# Editing a minibinder against a Gracilibacillus replication initiation protein

The target is a replication initiation protein from Gracilibacillus, or possibly one domain of it.

Target sequence: MRYLDTHEWELASRFLFMSMALRVIKHDLAQLQQNMPFKINEPYITLLKQIEKKATIERRELQKQLYKEKIQVTTLEKKESFTTYLFTCKGKEEKRNYFNPAIRKKVELILNEWILKESESMNKPEKRKAPVLPRQA

Starting binder: SEEEEDIDNIYQMLDNLRSIKDVENSPEPQKYLAGEGEEEEDEGDGEEGRKKRKKRAKRLLRRMRRKLKKKIRKFIKSKGLEKYLPLIDQ

Predicted structure:
């Protein structure tokens, strides 16, 4: 009973877990701004704001792609240890059951990737007076 | 076909089995086990308490993995698909 192809599946699952990770970022940023729990908070707040901004754009692009390909993801059931999602594509349906701790780990991996990527991009090449090189998009 | 559906179900259960093992092998698996029978009682905030929570988490995950393996075996046998049994131990 596999109705989504590999591409459709990868796109839908990426959107699902990225959306969860973005929600975590928004929550954590709000906590940092409200509680100021460290001696120096601004570097972390600045980092999370940049991540939130870029991740929001990426999620929006994924959402457009899902709409174009007629893909939808919805939550059917949340149990203590497993969550079931419904994936639909052009009227075809597929249910997937995920182990909840594994979901949390997948989300953490995305957050780690975002943090690493953003911390590296904060070394801005625009402050160098070097020959012009192709920029990353 | 009904057989293709059963085979797809077997592979989905095997994916879940692997997911449990991946969490078990994480550096700090207890971080992912909110509400999975973990006691949130005061076991200490130091390194010793962290080690106890990690050990308890691994024990719980190992138990869940064993239960899932039994479920997969029962399903495979009930469908006459015994050629898929070896995949459980990979």
């Amino acid at each position: 009973m596999r109705y989504l192809d590999t591409h459709e599946w990868e796109l839908a699952s990426r959107f699902l877990f990225m959306s969860m990770a973005l929600r975590v970022i928004k929550h954590d940023l709000a906590q940092l701004q409200q509680n100021m729990p460290f001696k120096i908070n601004e570097p972390y707040i600045t980092l999370l704001k940049q991540i939130e901004k870029k991740a929001t754009i990426e999620r929006r692009e994924l959402q457009k792609q899902l709409y174009k390909e007629k893909i939808q993801v919805t939550t059917l059931e949340k149990k203590e240890s497993f969550t079931t999602y419904l994936f639909t594509c052009k009227g075809k349906e597929e249910k997937r059951n995920y182990f909840n701790p594994a979901i949390r780990k997948k989300v953490e991996l995305i957050l780690n990737e975002w943090i690493l990527k953003e911390s590296e991009s904060m070394n801005k090449p625009e402050k160098r007076k070097a020959p012009v090189l192709p920029r990353q998009a | 076909s009904e057989e293709e559906e059963d085979i797809d179900n077997i592979y989905q259960m095997l994916d879940n089995l692997r997911s449990i093992k991946d969490v078990e092998n994480s550096p700090e698996p207890q971080k992912y086990l909110a509400g999975e029978g973990e006691e949130e009682e005061d076991e200490g905030d130091g390194e010793e308490g962290r080690k106890k929570r990690k050990k308890r988490a691994k024990r719980l995950l190992r138990r869940m993995r064993r239960k899932l393996k039994k479920k997969i075996r029962k399903f495979i046998k009930s469908k006459g698909l015994e050629k898929y049994l070896p995949l459980i131990d990979q």

Every structure and change in binding described here is computed rather than measured.

## E5L/K31T

Which word fits this mutant's binding: stronger or weaker?

Prediction: Much weaker than the starting design.

E5, in the binder's first helix, rests against target M1, while binder loop residue K31 forms a salt bridge with target E108. The mutant has no reliable modelled placement. Short, neutral threonine cannot keep that bridge, a plausible cost, though E5L may also contribute. The starting design remains the running best.

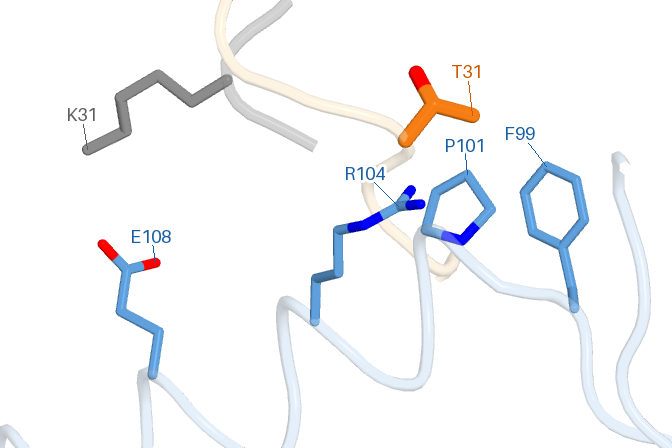
K31T overlaid on the earlier pose, with the old side chain gray, the new one orange and target F99, P101, R104 and E108 blue. In every panel, a dashed line is a polar contact in that particular model; the discussion ignores those that don't recur across predictions.

## N16Y/Y32F

Does N16Y/Y32F make this a weaker binder?

Prediction: Yes, far weaker.

Binder N16, in helix 1, touches target F82. Binder loop residue Y32 lies against target P101, R104, K105 and E108, hydrogen bonding to E108 and, through its backbone, to R104. No convincing complex emerges after the edits. Phenylalanine lacks tyrosine's hydroxyl, and a ring at 16 may crowd the interface, so either could be responsible.

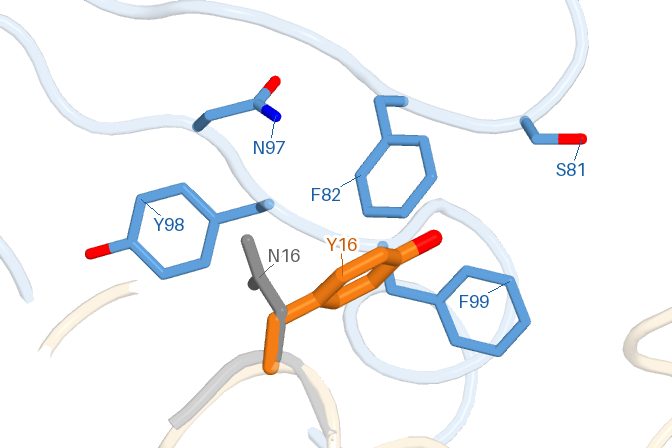
N16Y overlaid on the earlier pose, beside target S81, F82, N97, Y98 and F99.

## L33Q/A34M

What is the verdict on L33Q/A34M?

Prediction: Highly detrimental.

In the binder's loop, L33 leans on target P101 and A34 has no lasting contact. The mutant cannot be placed with confidence. Polar glutamine may suit proline's nonpolar ring less than leucine does, or the larger methionine may disturb the loop.

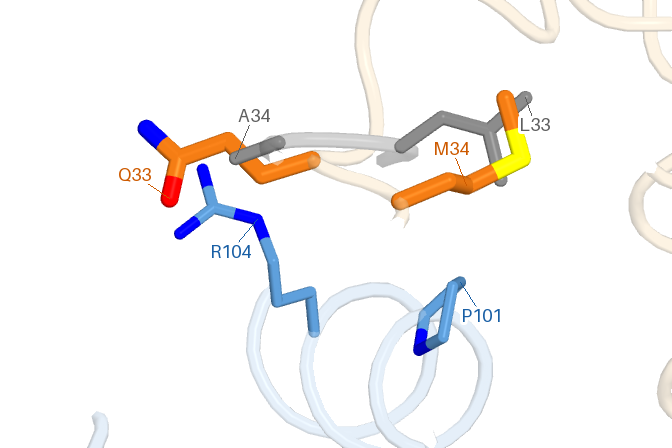
L33Q/A34M with target P101 and R104.

## D15L/Y32E

Is there any binding benefit from D15L/Y32E?

Prediction: None. It's a major liability.

D15, in binder helix 1, has no steady partner, so suspicion falls on Y32E. It removes the ring lying across the target's helix and puts a negative charge near target E108. With two edits and an uncertain pose, that remains an inference.

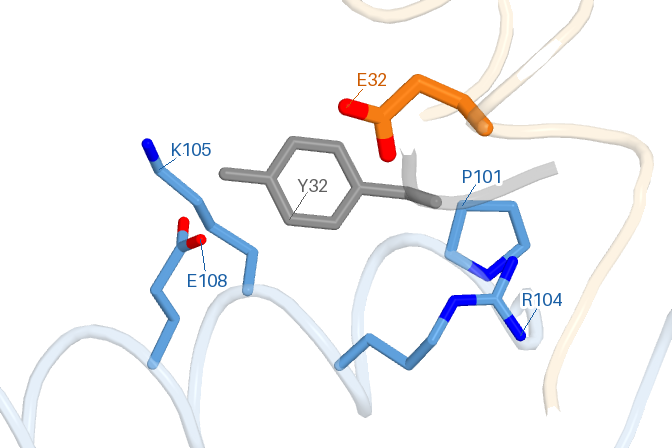
Y32E with target P101, R104, K105 and E108.

## E3D/S19D

Should E3D/S19D count as a gain-of-binding mutant?

Prediction: No, binding is about the same.

Both edits sit in binder helix 1, where position 3 has no regular contact before or after. S19 only grazes target F99 and A102, whereas D19 rests on A102 and forms a salt bridge with target K106. Binder E5 meanwhile loses target M1. An added salt bridge need not bring a net gain, and neither edit is kept.

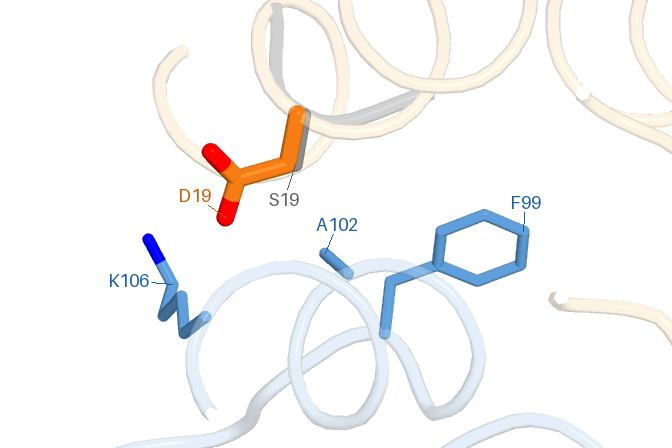
S19D with target F99, A102 and K106.

## E36L/M64K/I72L

Stronger or weaker: which describes binding with E36L/M64K/I72L?

Prediction: Stronger.

In the binder's loop, leucine at 36 trades a hydrogen bond to target S81 for packing against it, and still touches target P101. In helix 2, M64's contact with target F99 gives way to a K64 hydrogen bond with S81, while position 72 stays out of the interface.

The backbones of binder A34 and G37 also gain hydrogen bonds to target R104 and E80, respectively. A better seated loop may explain the gain, though no single edit can claim it. All three enter the running best.

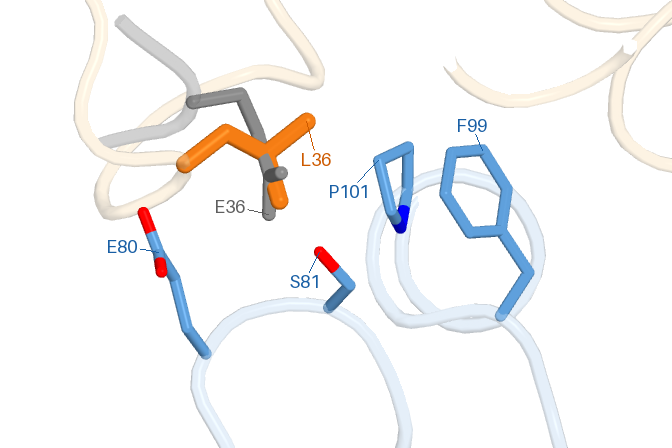
E36L with target E80, S81, F99 and P101.

## N16I/I20L

Does N16I/I20L weaken binding?

Prediction: Yes, severely.

In helix 1 of the running best, N16 touches target F82 and hydrogen bonds to the backbone of target N97, while I20 meets target F99. The mutant has no dependable pose. Isoleucine at 16 removes the amide and branches close to the backbone, and leucine at 20 moves a branch outward. Either could spoil a close fit.

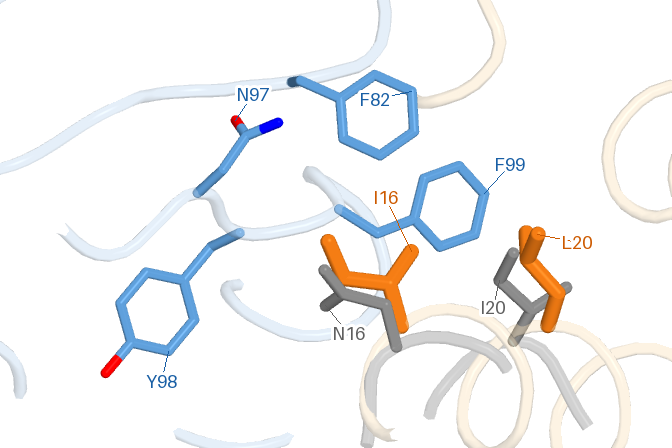
N16I/I20L with target F82, N97, Y98 and F99.

## Y32F/L36A

What is the verdict on Y32F/L36A?

Prediction: Strongly detrimental.

Both edits trim the binder's loop. Y32 loses the hydroxyl that probably bonds to target E108, and L36 loses most of the side chain covering target S81 and P101. Either loss could matter, but the modelled complex is too uncertain to separate them.

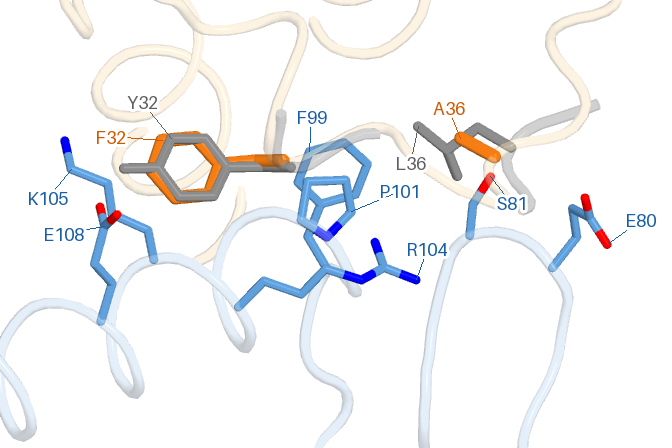
Y32F/L36A with target E80, S81, F99, P101, R104, K105 and E108.

## V23W/Y32H

Does V23W/Y32H bring any binding benefit?

Prediction: None. It's a serious liability.

V23, in binder helix 1, sits against target P101 and A102, where tryptophan may be too large. Histidine at binder position 32 keeps a ring but lacks tyrosine's reach toward target E108. No trustworthy pose is available to check either idea.

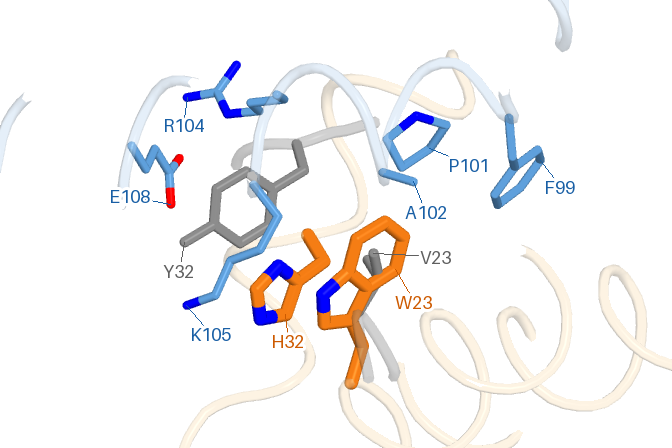
V23W/Y32H with target F99, P101, A102, R104, K105 and E108.

## S26D/G35R

Is S26D/G35R a gain-of-binding mutant?

Prediction: No, it loses binding.

In the binder's loop, S26D turns a hydrogen bond with target K105 into a salt bridge, and position 35 only brushes target E80 before and after. However, the backbone bonds from binder A34 to target R104 and binder G37 to target E80 disappear. Their loss may outweigh the new charge pair, and the running best stands.

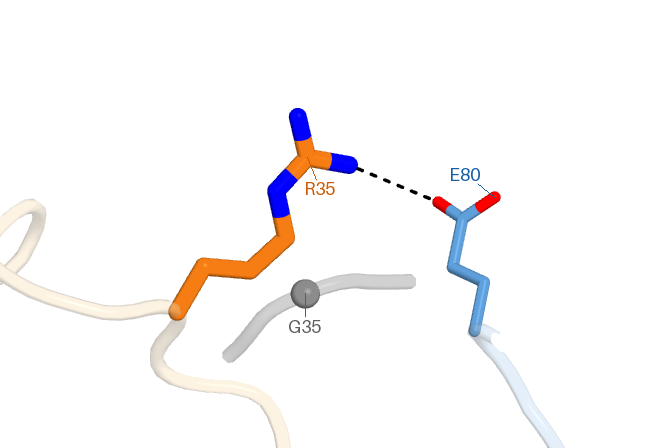
G35R with target E80.

## N16M/G35F

Pick the word for binding with N16M/G35F: stronger or weaker?

Prediction: Stronger.

Binder M16 keeps the contact with target F82 and lies against target N97, with a hydrogen bond between their backbones. In the loop, F35 reaches target R104, where glycine only skimmed E80. Flexible methionine may fit well along the target's strand, and an aromatic ring is a good partner for arginine.

The pose also shifts. Binder D15 now bonds to N97's backbone in place of binder Q12, whose packing moves from target R96 to K95 and N97. Binder Y32 loses its backbone bond to R104. Both edits join the running best, their separate contributions unknown.

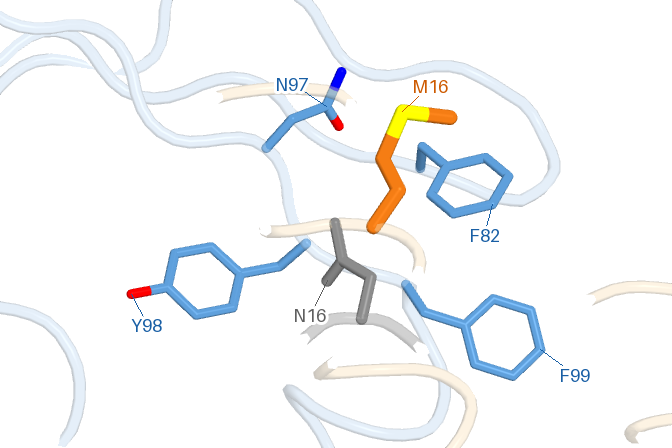
N16M with target F82, N97, Y98 and F99.

## M16Y/L36A

Is the binder weaker with M16Y/L36A?

Prediction: Yes, much weaker.

Binder M16 fits against target F82 and N97, and binder L36 now covers target F99 and P101. With a rigid ring at the first site and just a methyl at the second, no reliable placement is found. Crowding and lost packing are both plausible, since each substitution has appeared in an earlier losing pair.

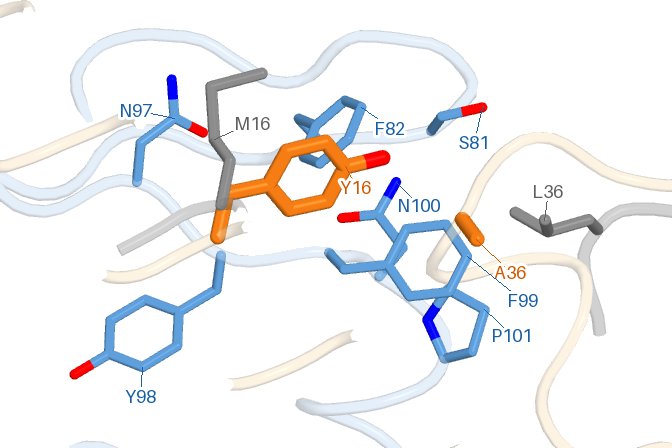
M16Y/L36A overlaid on the earlier pose, with target S81, F82, N97, Y98, F99, N100 and P101.

## I7R/Y11R/I20S

And the verdict on I7R/Y11R/I20S?

Prediction: Very detrimental.

Along binder helix 1, I7 grazes target M1, Y11 lies against target R2 and bonds to it through the backbone, and I20 touches target F82 and F99. The mutant's pose is unresolved. The new arginines may repel R2, while small, polar serine probably cannot replace isoleucine against two aromatic rings.

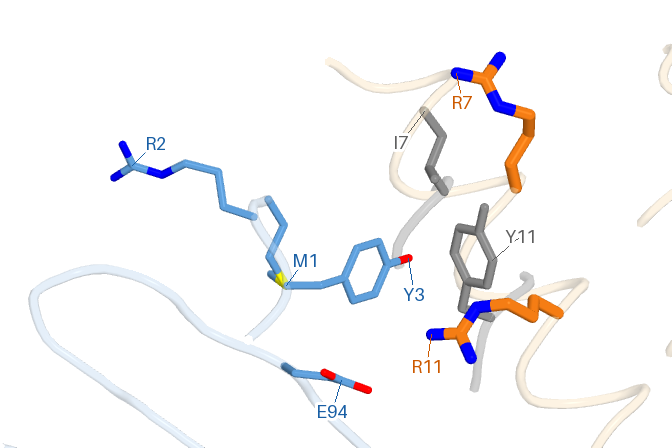
I7R and Y11R with target M1, R2, Y3 and E94.

## D15A/L36I

Any binding benefit from D15A/L36I?

Prediction: None. It's a liability.

Binder D15 forms a salt bridge with target R2 and a hydrogen bond to target N97's backbone, and alanine's side chain can make neither. The binder adopts a different pose, with A15 against target Q72 and I36 lacking leucine's contacts with target F99 and P101. This suggests that one or both replaced residues help set the orientation.

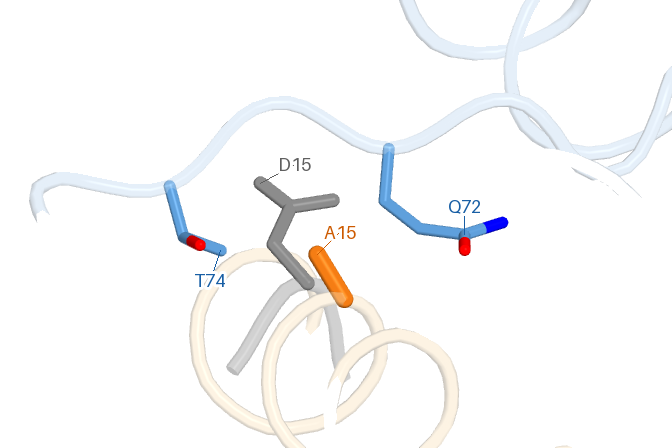
D15A with the old binder overlaid on the new pose, beside target Q72 and T74.

## S19D/L36E/K64M

Should S19D/L36E/K64M be considered a gain of binding?

Prediction: No, it loses a great deal.

Binder S19 now touches target Y98 and bonds to target F99's backbone. Aspartate exchanges these for contact with target A102 and a salt bridge to K106. Binder E36 loses leucine's packing, while M64 touches target F82 and F99 as lysine did.

As the pose shifts, binder E5 gains a salt bridge to target R2 and Y32 regains its backbone bond to R104, but binder D8 loses its bond to target M1 and Q12 its packing against K95 and N97. S19D, tolerated earlier, may cost more now that serine has partners, though the other edits cloud that reading.

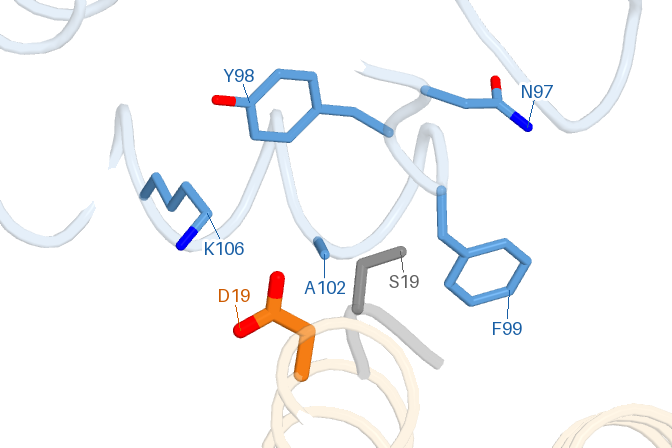
S19D with target N97, Y98, F99, A102 and K106.

## L36E/R59K

Is binding stronger or weaker with L36E/R59K?

Prediction: Stronger.

Back to glutamate, binder position 36 keeps target P101 but gives up target F99, which binder L33 picks up. Position 59, in helix 2, has no steady contact either way, and binder D8 loses its bond to target M1's backbone. These contacts do not clearly explain the gain, but position 36 evidently need not be hydrophobic. Both edits pass into the running best.

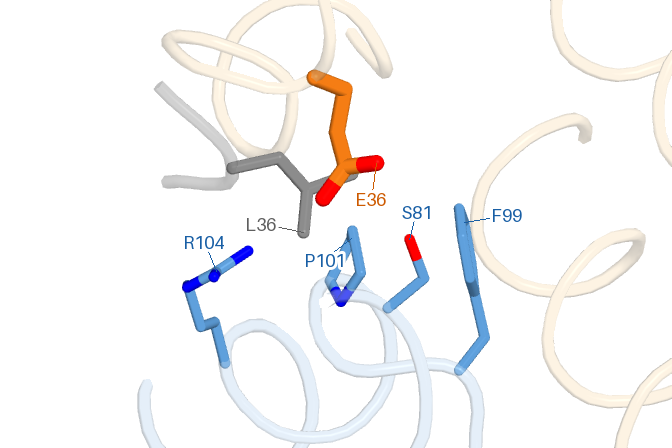
L36E with the old binder overlaid on the new pose, beside target S81, F99, P101 and R104.

## P27E/R65I

Does P27E/R65I make the binder weaker?

Prediction: No, binding is essentially unchanged.

Binder positions 27, in the loop, and 65, in helix 2, have no lasting target contact before or after, which may be why such different chemistry is tolerated. Neither edit is kept.

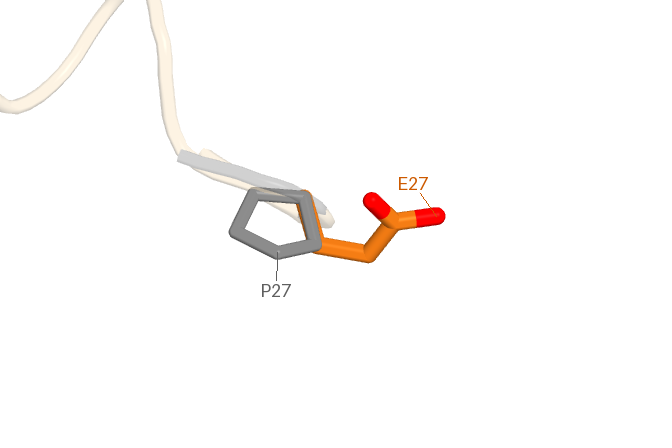
P27E, with no target residue close enough to draw.

## The final design

The overall best carries N16M/G35F/R59K/M64K/I72L, with position 36 returned to glutamate. It is predicted to bind far better than the start, and its interface is modelled with confidence.

Final binder: SEEEEDIDNIYQMLDMLRSIKDVENSPEPQKYLAFEGEEEEDEGDGEEGRKKRKKRAKKLLRRKRRKLKKKLRKFIKSKGLEKYLPLIDQ

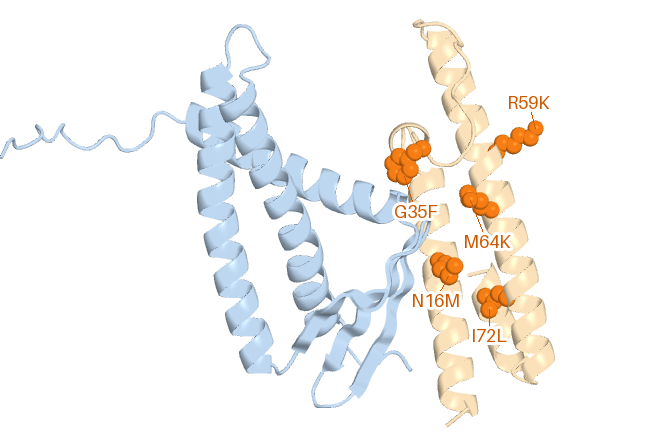
The final complex, with the target pale blue, the binder pale orange and side chains that differ from the start as orange spheres.

## What this target wants

The predictions favor nonpolar side chains over target F82, F99, P101 and A102, supplied by binder M16, I20, V23, L33 and L61, with K64 also against F99. Shape appears to matter: flexible methionine at 16 accompanies a gain, while tyrosine and isoleucine appear only in large losses. Because edits always come in groups, these preferences are inferences.

Around that patch, the predictions favor well-placed polar groups. Binder D15 pairs with target R2 and bonds to N97's backbone, and the small binder S19 bonds to F99's backbone. Binder D22 and S26 engage target K105, and binder K31 pairs with target E108. Aromatic rings complete the interface: binder Y11 against target M1 and R2, F35 against R104, and Y32 across P101, R104, K105 and E108.

The predictions argue against replacing binder Y32, since every mutant that does so fares far worse. They also caution against arginines near target R2, a bulky ring at binder position 23, polar residues at 20 or 33, and alanine at 15 or 36. Finally, they favor preserving existing packing and backbone hydrogen bonds over trading them for a new salt bridge.